# Designing a minibinder against a phage-related protein

The target is a phage-related protein from the Terrabacteria group.

Target sequence: MRWTVLLSDEVRTWYVGLSPSGKAATDRIIERLATYGYMLRMPHSKPLGDGLHELRFVAEDVSRRITYVLDREHQAVTLTTFRKQRLNERAEILRARRAQSAHEKARAADKHEAMKKGRKKP

Starting binder sequence: GGPLYYLLRVPLERVARRFGPGHPGLKVPVEPSDDPERLTRGVARAVERAFRRNPRASLAELRAAAEREARRLQ

All structures and binding outcomes described here are computed rather than measured.

Trial 1 makes the replacement Y5→E in the binder's first strand, and the modelled interface deteriorates sharply. In the parent (the best design so far), Y5 pairs its backbone with target L7, lies against target L7, D9 and R12, and hydrogen-bonds to D9. The variant cannot be placed reliably on the target. Losing the ring and bringing a negative charge near D9 may both contribute.

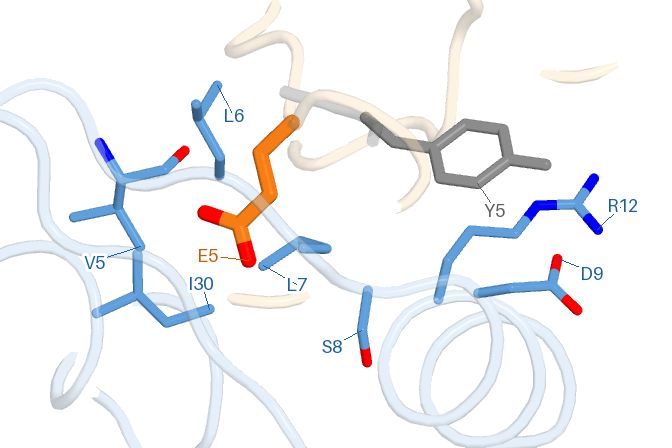
Binder Y5→E is overlaid on the parent's pose, with the old side chain in gray, the new one in orange and target residues, including L7, D9 and R12, in blue. Only one of the repeated predictions is pictured each time, with dashes for its possible hydrogen bonds; the description keeps to bonds found in a majority of the models.

In trial 2, P29→R in the binder's second strand makes the modelled interface deteriorate severely. The proline rests against target R12, Y15 and V16, whereas the arginine variant has no dependable binding position. A long, charged side chain probably suits this largely nonpolar patch poorly, especially beside the positive R12.

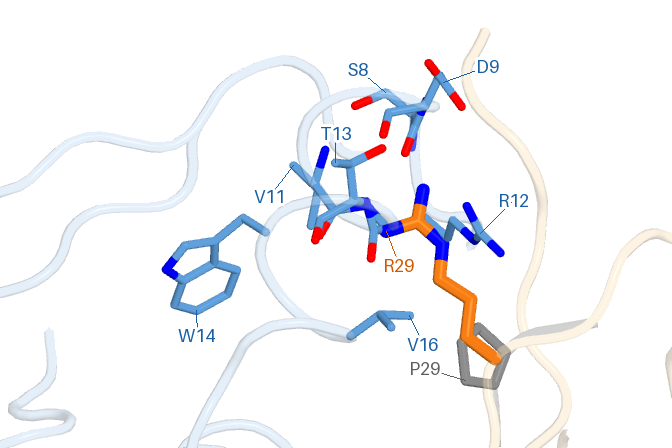
Binder P29→R is overlaid on the parent's pose near target R12 and V16.

Trial 3 combines Y5→A with G25→Y in the binder's second strand. The modelled interface deteriorates greatly. Alanine lacks the ring that meets target L7, D9 and R12, while binder G25 has no consistent contact to lose. No trustworthy complex emerges, and this trial cannot separate the two effects.

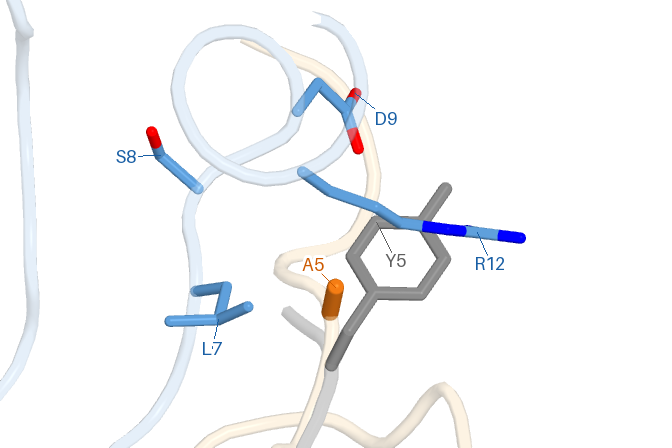
Binder Y5→A is shown with target L7, D9 and R12.

With L4→F in the loop before the binder's first strand, trial 4 brings a large deterioration in the modelled interface. The leucine sits against target L6 and V77, and the variant's placement is uncertain. Both side chains are hydrophobic, so the ring's bulk or rigidity is the likely difficulty.

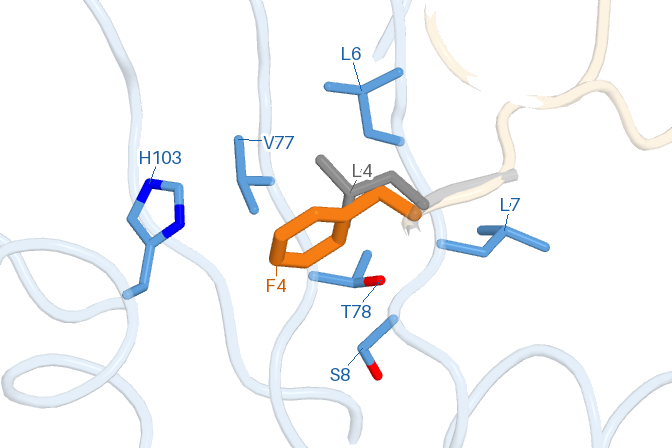
Binder L4→F is shown with target L6, V77 and H103.

Trial 5 makes Y5→A alone, and the modelled interface deteriorates sharply. With the side chain cut back from target L7, D9 and R12, the binder finds no convincing position. Alanine and glutamate can both form backbone hydrogen bonds, so their shared result suggests that this parent depends on the tyrosine side chain itself. This replacement could also account for trial 3 without any effect from G25→Y.

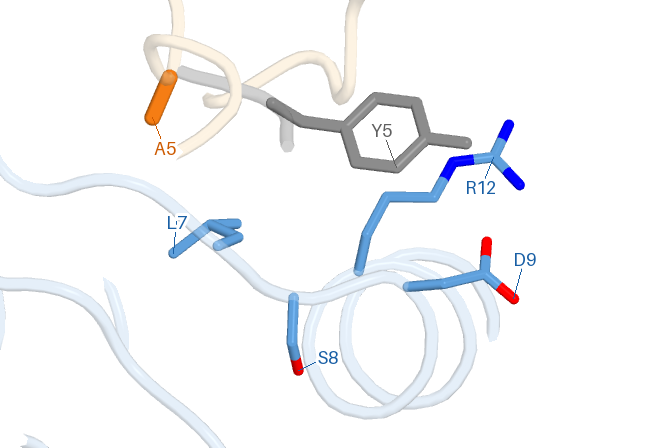
Binder Y5→A is overlaid on the parent's pose beside target L7, D9 and R12.

The replacement in trial 6 is P29→Q, and the modelled interface deteriorates steeply. Proline's fit against target R12, Y15 and V16 gives way to an unresolved arrangement. Glutamine is neutral, so charge alone cannot explain both results at this position. Proline's compact shape or its restraint on the backbone may be what matters.

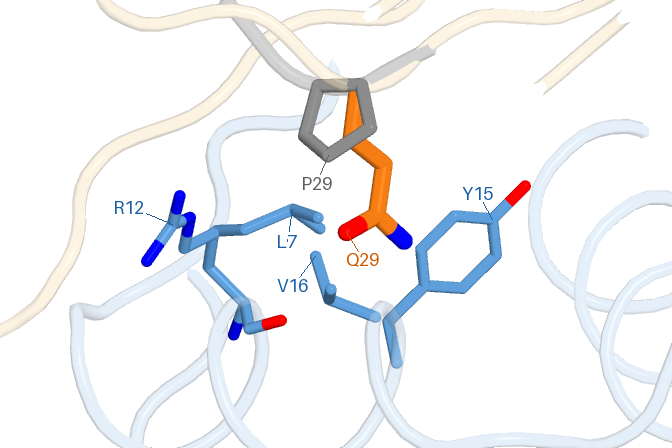
Binder P29→Q is overlaid on the parent's pose beside target R12, Y15 and V16.

Trial 7 pairs Y5→A with P24→R in the loop before the binder's second strand, and the modelled interface deteriorates heavily. Binder P24 only grazes target D27. An arginine could in principle pair with that aspartate, but no reliable complex appears, and nothing suggests that it offsets the missing tyrosine. The starting design is still the parent.

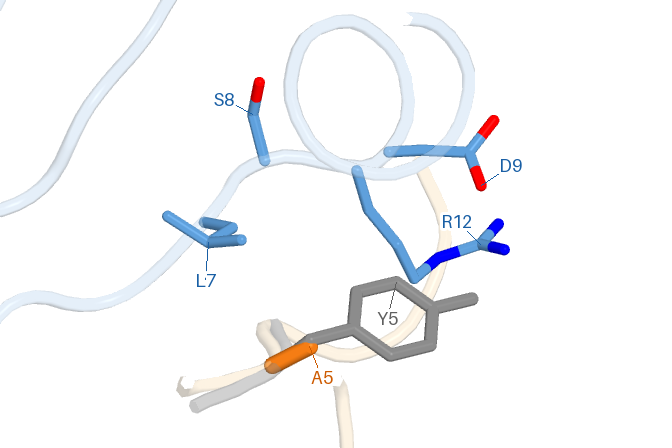
Binder Y5→A appears beside target L7, S8, D9 and R12.

Trial 8 makes K27→F in the binder's second strand, and the modelled interface improves. The lysine lies against target D27 and forms a salt bridge with target E31. Phenylalanine gives up the bridge but contacts target D27, I30 and E31, and gains a backbone hydrogen bond to target Y15. Elsewhere, binder Y6 meets target T4 and L6, while binder L7 leaves target Y15 and pairs its backbone with target V5. Covering the nonpolar I30 and extending the strand pairing plausibly outweigh the lost charge pair. This variant becomes the parent.

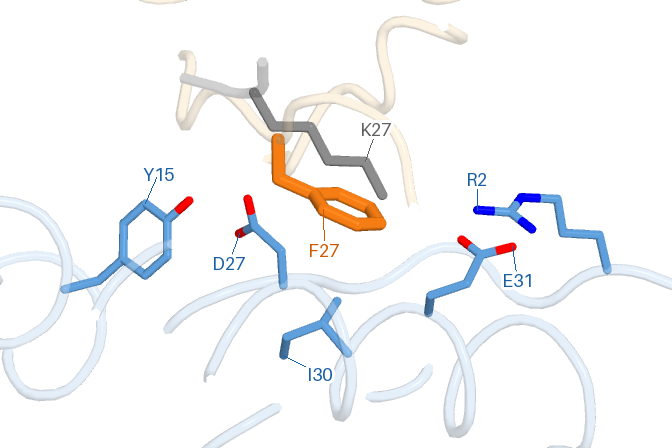
Binder K27→F is shown with target Y15, D27, I30 and E31.

In trial 9, R9→L in the binder's first strand comes with G25→Y, and the modelled interface deteriorates sharply. Binder R9 forms a salt bridge with target E31 despite sitting near the positive target R2, and leucine only skims those residues. The new Y25 leans on E31, the binder shifts, and its P24 loses contact with E31. The missing bridge, the added bulk or both could be responsible.

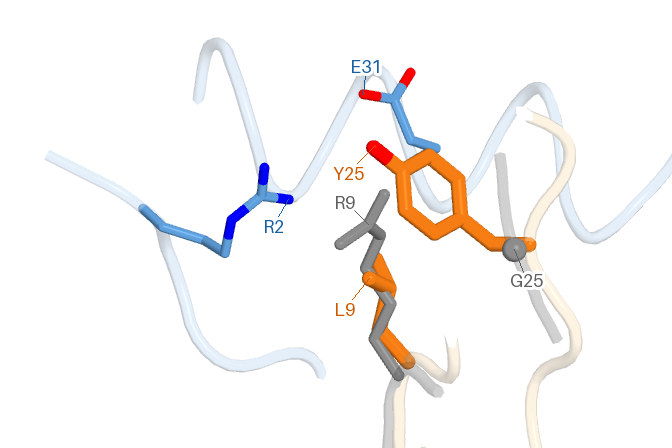
Binder R9→L and G25→Y are shown with target R2 and E31.

Trial 10 puts Y6→A in the binder's first strand and G25→A in its second. The modelled interface improves, and both replacements pass into the parent. Where Y6 rests on target T4 and L6, A6 only brushes target V5 and L6. Binder A25 keeps glycine's faint contact with target D27 and adds one with E31, while binder F27 gains a backbone hydrogen bond to D27. Alanine may steady the backbone at position 25, but neither replacement can be credited alone.

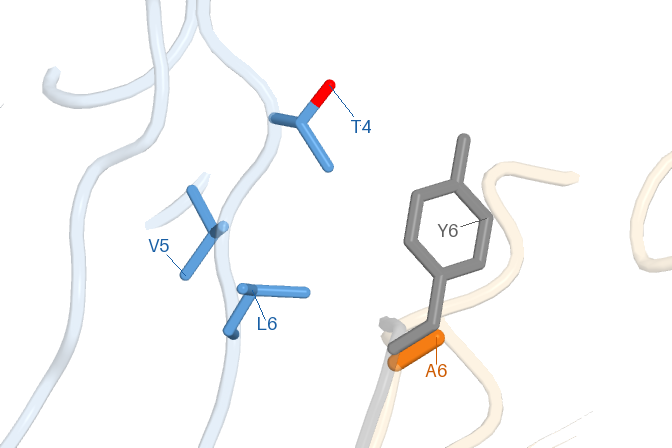
Binder Y6→A is shown with target T4, V5 and L6.

With L7→I in the binder's first strand, the modelled interface deteriorates greatly in trial 11. Leucine pairs its backbone with target V5 and nestles among target V5, L7 and I30. Isoleucine contacts target L7 and Y15 and loses the pairing. The binder shifts, and its F27 loses the backbone hydrogen bond to target Y15 while gaining contacts with target L7, R12 and Y15. Branching close to the backbone seems to fit this site badly.

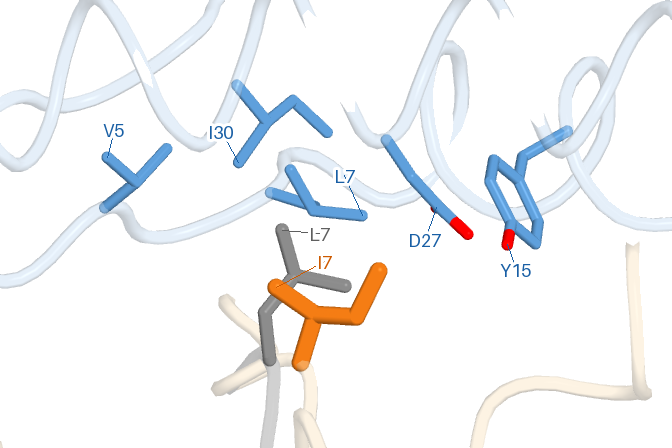
Binder L7→I is shown with target V5, L7, Y15 and I30.

Trial 12, G1→E at the binder's N-terminus, leaves the modelled interface about the same. Slight contacts with target A102 and H103 become slight contacts with A102 and A106, as suits a peripheral position. The backbone pairing of binder L7 with target V5 also drops out, with no evident cost. The parent is retained.

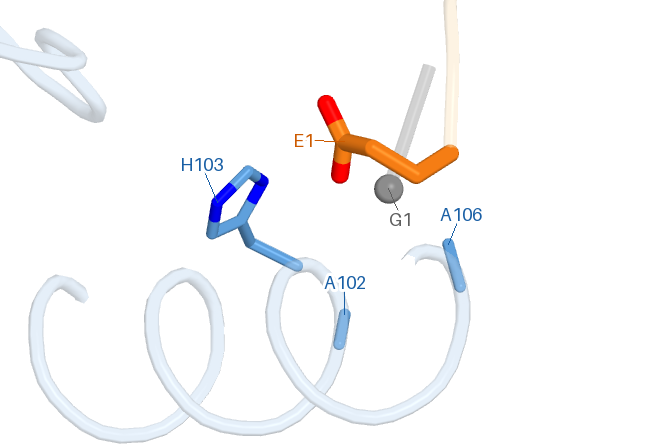
Binder G1→E is shown with target A102, H103 and A106.

Trial 13 combines L7→Y with E67→K in the binder's third helix, and the modelled interface deteriorates severely. Tyrosine keeps leucine's contacts, reaches target Y15, and hydrogen-bonds to target Y15 and D27. However, binder F27 loses its backbone hydrogen bonds to those same residues, and binder P24 leaves target E31. Lysine at 67 also abolishes a salt bridge with target K23. Competition from the tyrosine hydroxyl and the charge reversal are both possible causes.

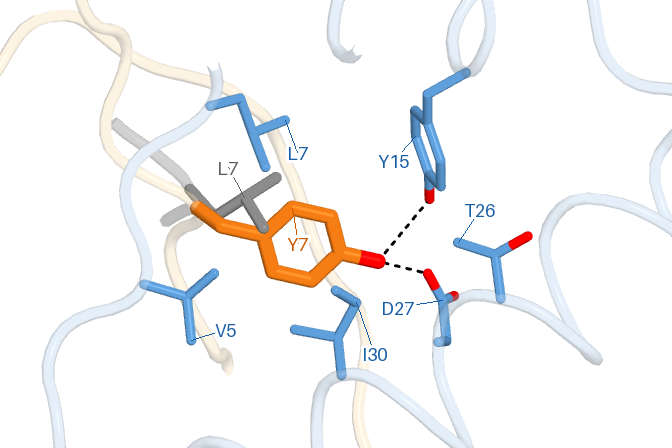
Binder L7→Y is shown with target V5, Y15, D27 and I30.

In trial 14 the replacement is L7→F, and the modelled interface improves. Phenylalanine preserves the backbone pairing with target V5 and the contacts with target V5, L7 and I30, and adds target Y15. It appears to fill this hydrophobic site more fully than leucine, with no hydroxyl to compete for the partners of binder F27. The variant is the new parent.

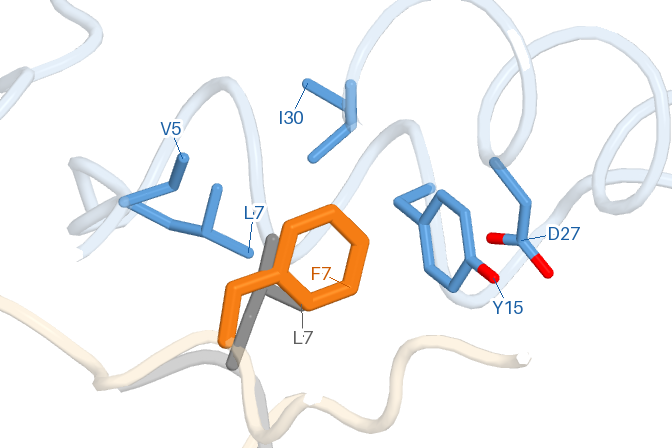
Binder L7→F is shown with target V5, L7, Y15 and I30.

After E67→Q in trial 15, the modelled interface is essentially unchanged. The salt bridge with target K23 fades to a glancing contact, while binder Y5 regains a hydrogen bond to target D9. Either the bridge contributes little or that bond compensates. The parent keeps E67.

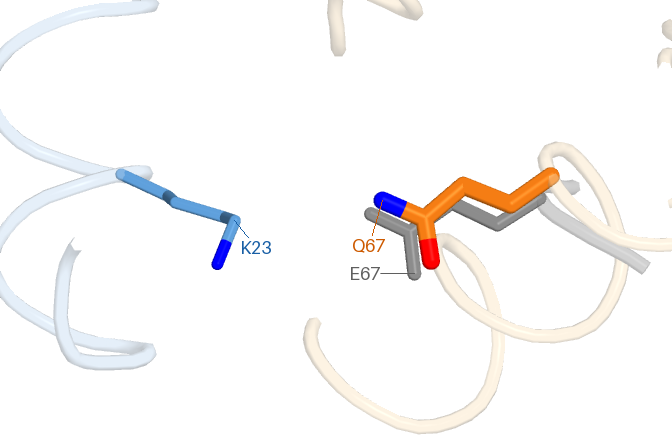
Binder E67→Q is shown with target K23.

Trial 16 makes F27→Y, and the modelled interface holds steady. Tyrosine retains the backbone hydrogen bonds and the contacts with target D27, I30 and E31. It adds a hydrogen bond to E31, while binder H23 loses contact with target A24. The shared ring probably does most of the work, and F27 stays in the parent.

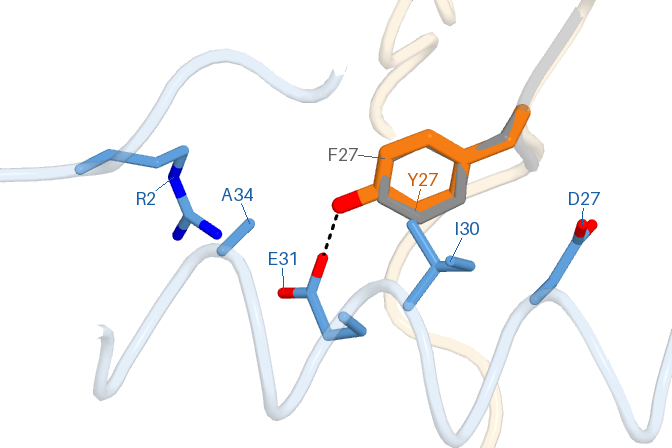
Binder F27→Y is shown with target D27, I30 and E31.

Trial 17 introduces A6→E and F7→W in the binder's first strand, and the modelled interface deteriorates. Glutamate turns alanine's light touch into closer contact with target T4 and L6. Tryptophan keeps phenylalanine's contacts and extends to target V11 and T78. Binder Y5 also meets target L7, and binder H23 hydrogen-bonds to target R28. These added contacts do not explain the result, though crowding by tryptophan or a charge beside target L6 might. Neither replacement is kept.

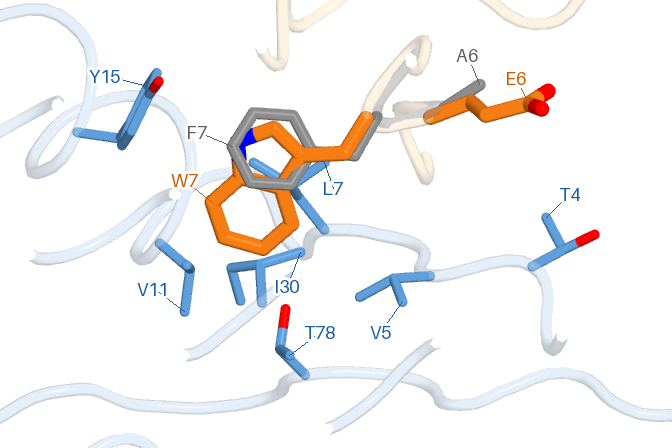
Binder A6→E and F7→W are shown with target T4, V11, Y15 and T78.

The best design overall comes from trial 14 and carries Y6→A, L7→F, G25→A and K27→F. Its interface is confidently modelled and greatly improved over the start.

Final binder sequence: GGPLYAFLRVPLERVARRFGPGHPALFVPVEPSDDPERLTRGVARAVERAFRRNPRASLAELRAAAEREARRLQ

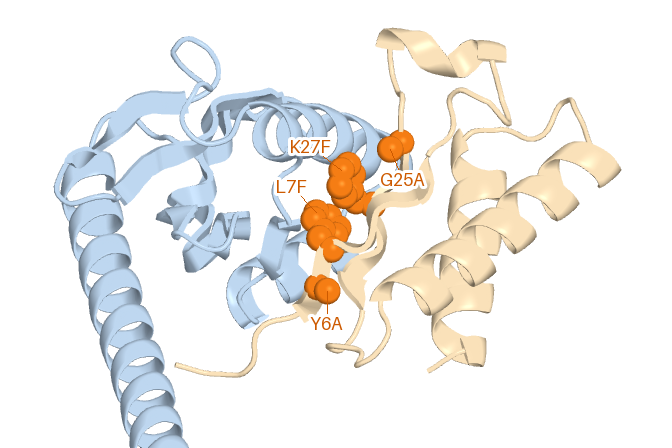
The final complex has the target in pale blue, the binder in pale orange and the side chains that differ from the start as orange spheres.

For this target, the predictions favor a binder strand whose positions 5 and 7 pair with the backbone of target L7 and V5, together with aromatic cover for the nonpolar surface around target Y15 and I30. Phenylalanine does best at binder position 7, and phenylalanine or tyrosine serves at 27. Results on the starting design also favor keeping binder L4 against target V77, binder Y5 against target D9 and R12, and the compact binder P29 beside target Y15. Alanines at 6 and 25 are favored as a pair. Binder R9 and R63 form salt bridges with target E31 and D27 respectively, though their individual value is untested, while positions 1 and 67 tolerate some change.

The predictions disfavor alanine or glutamate at binder position 5, long polar side chains at 29, phenylalanine at 4 and isoleucine at 7. The combinations R9→L with G25→Y, L7→Y with E67→K, and A6→E with F7→W are also disfavored. Extra contacts alone do not ensure better predicted binding, and the favored side chains fit the surface while preserving the backbone hydrogen bonds around them.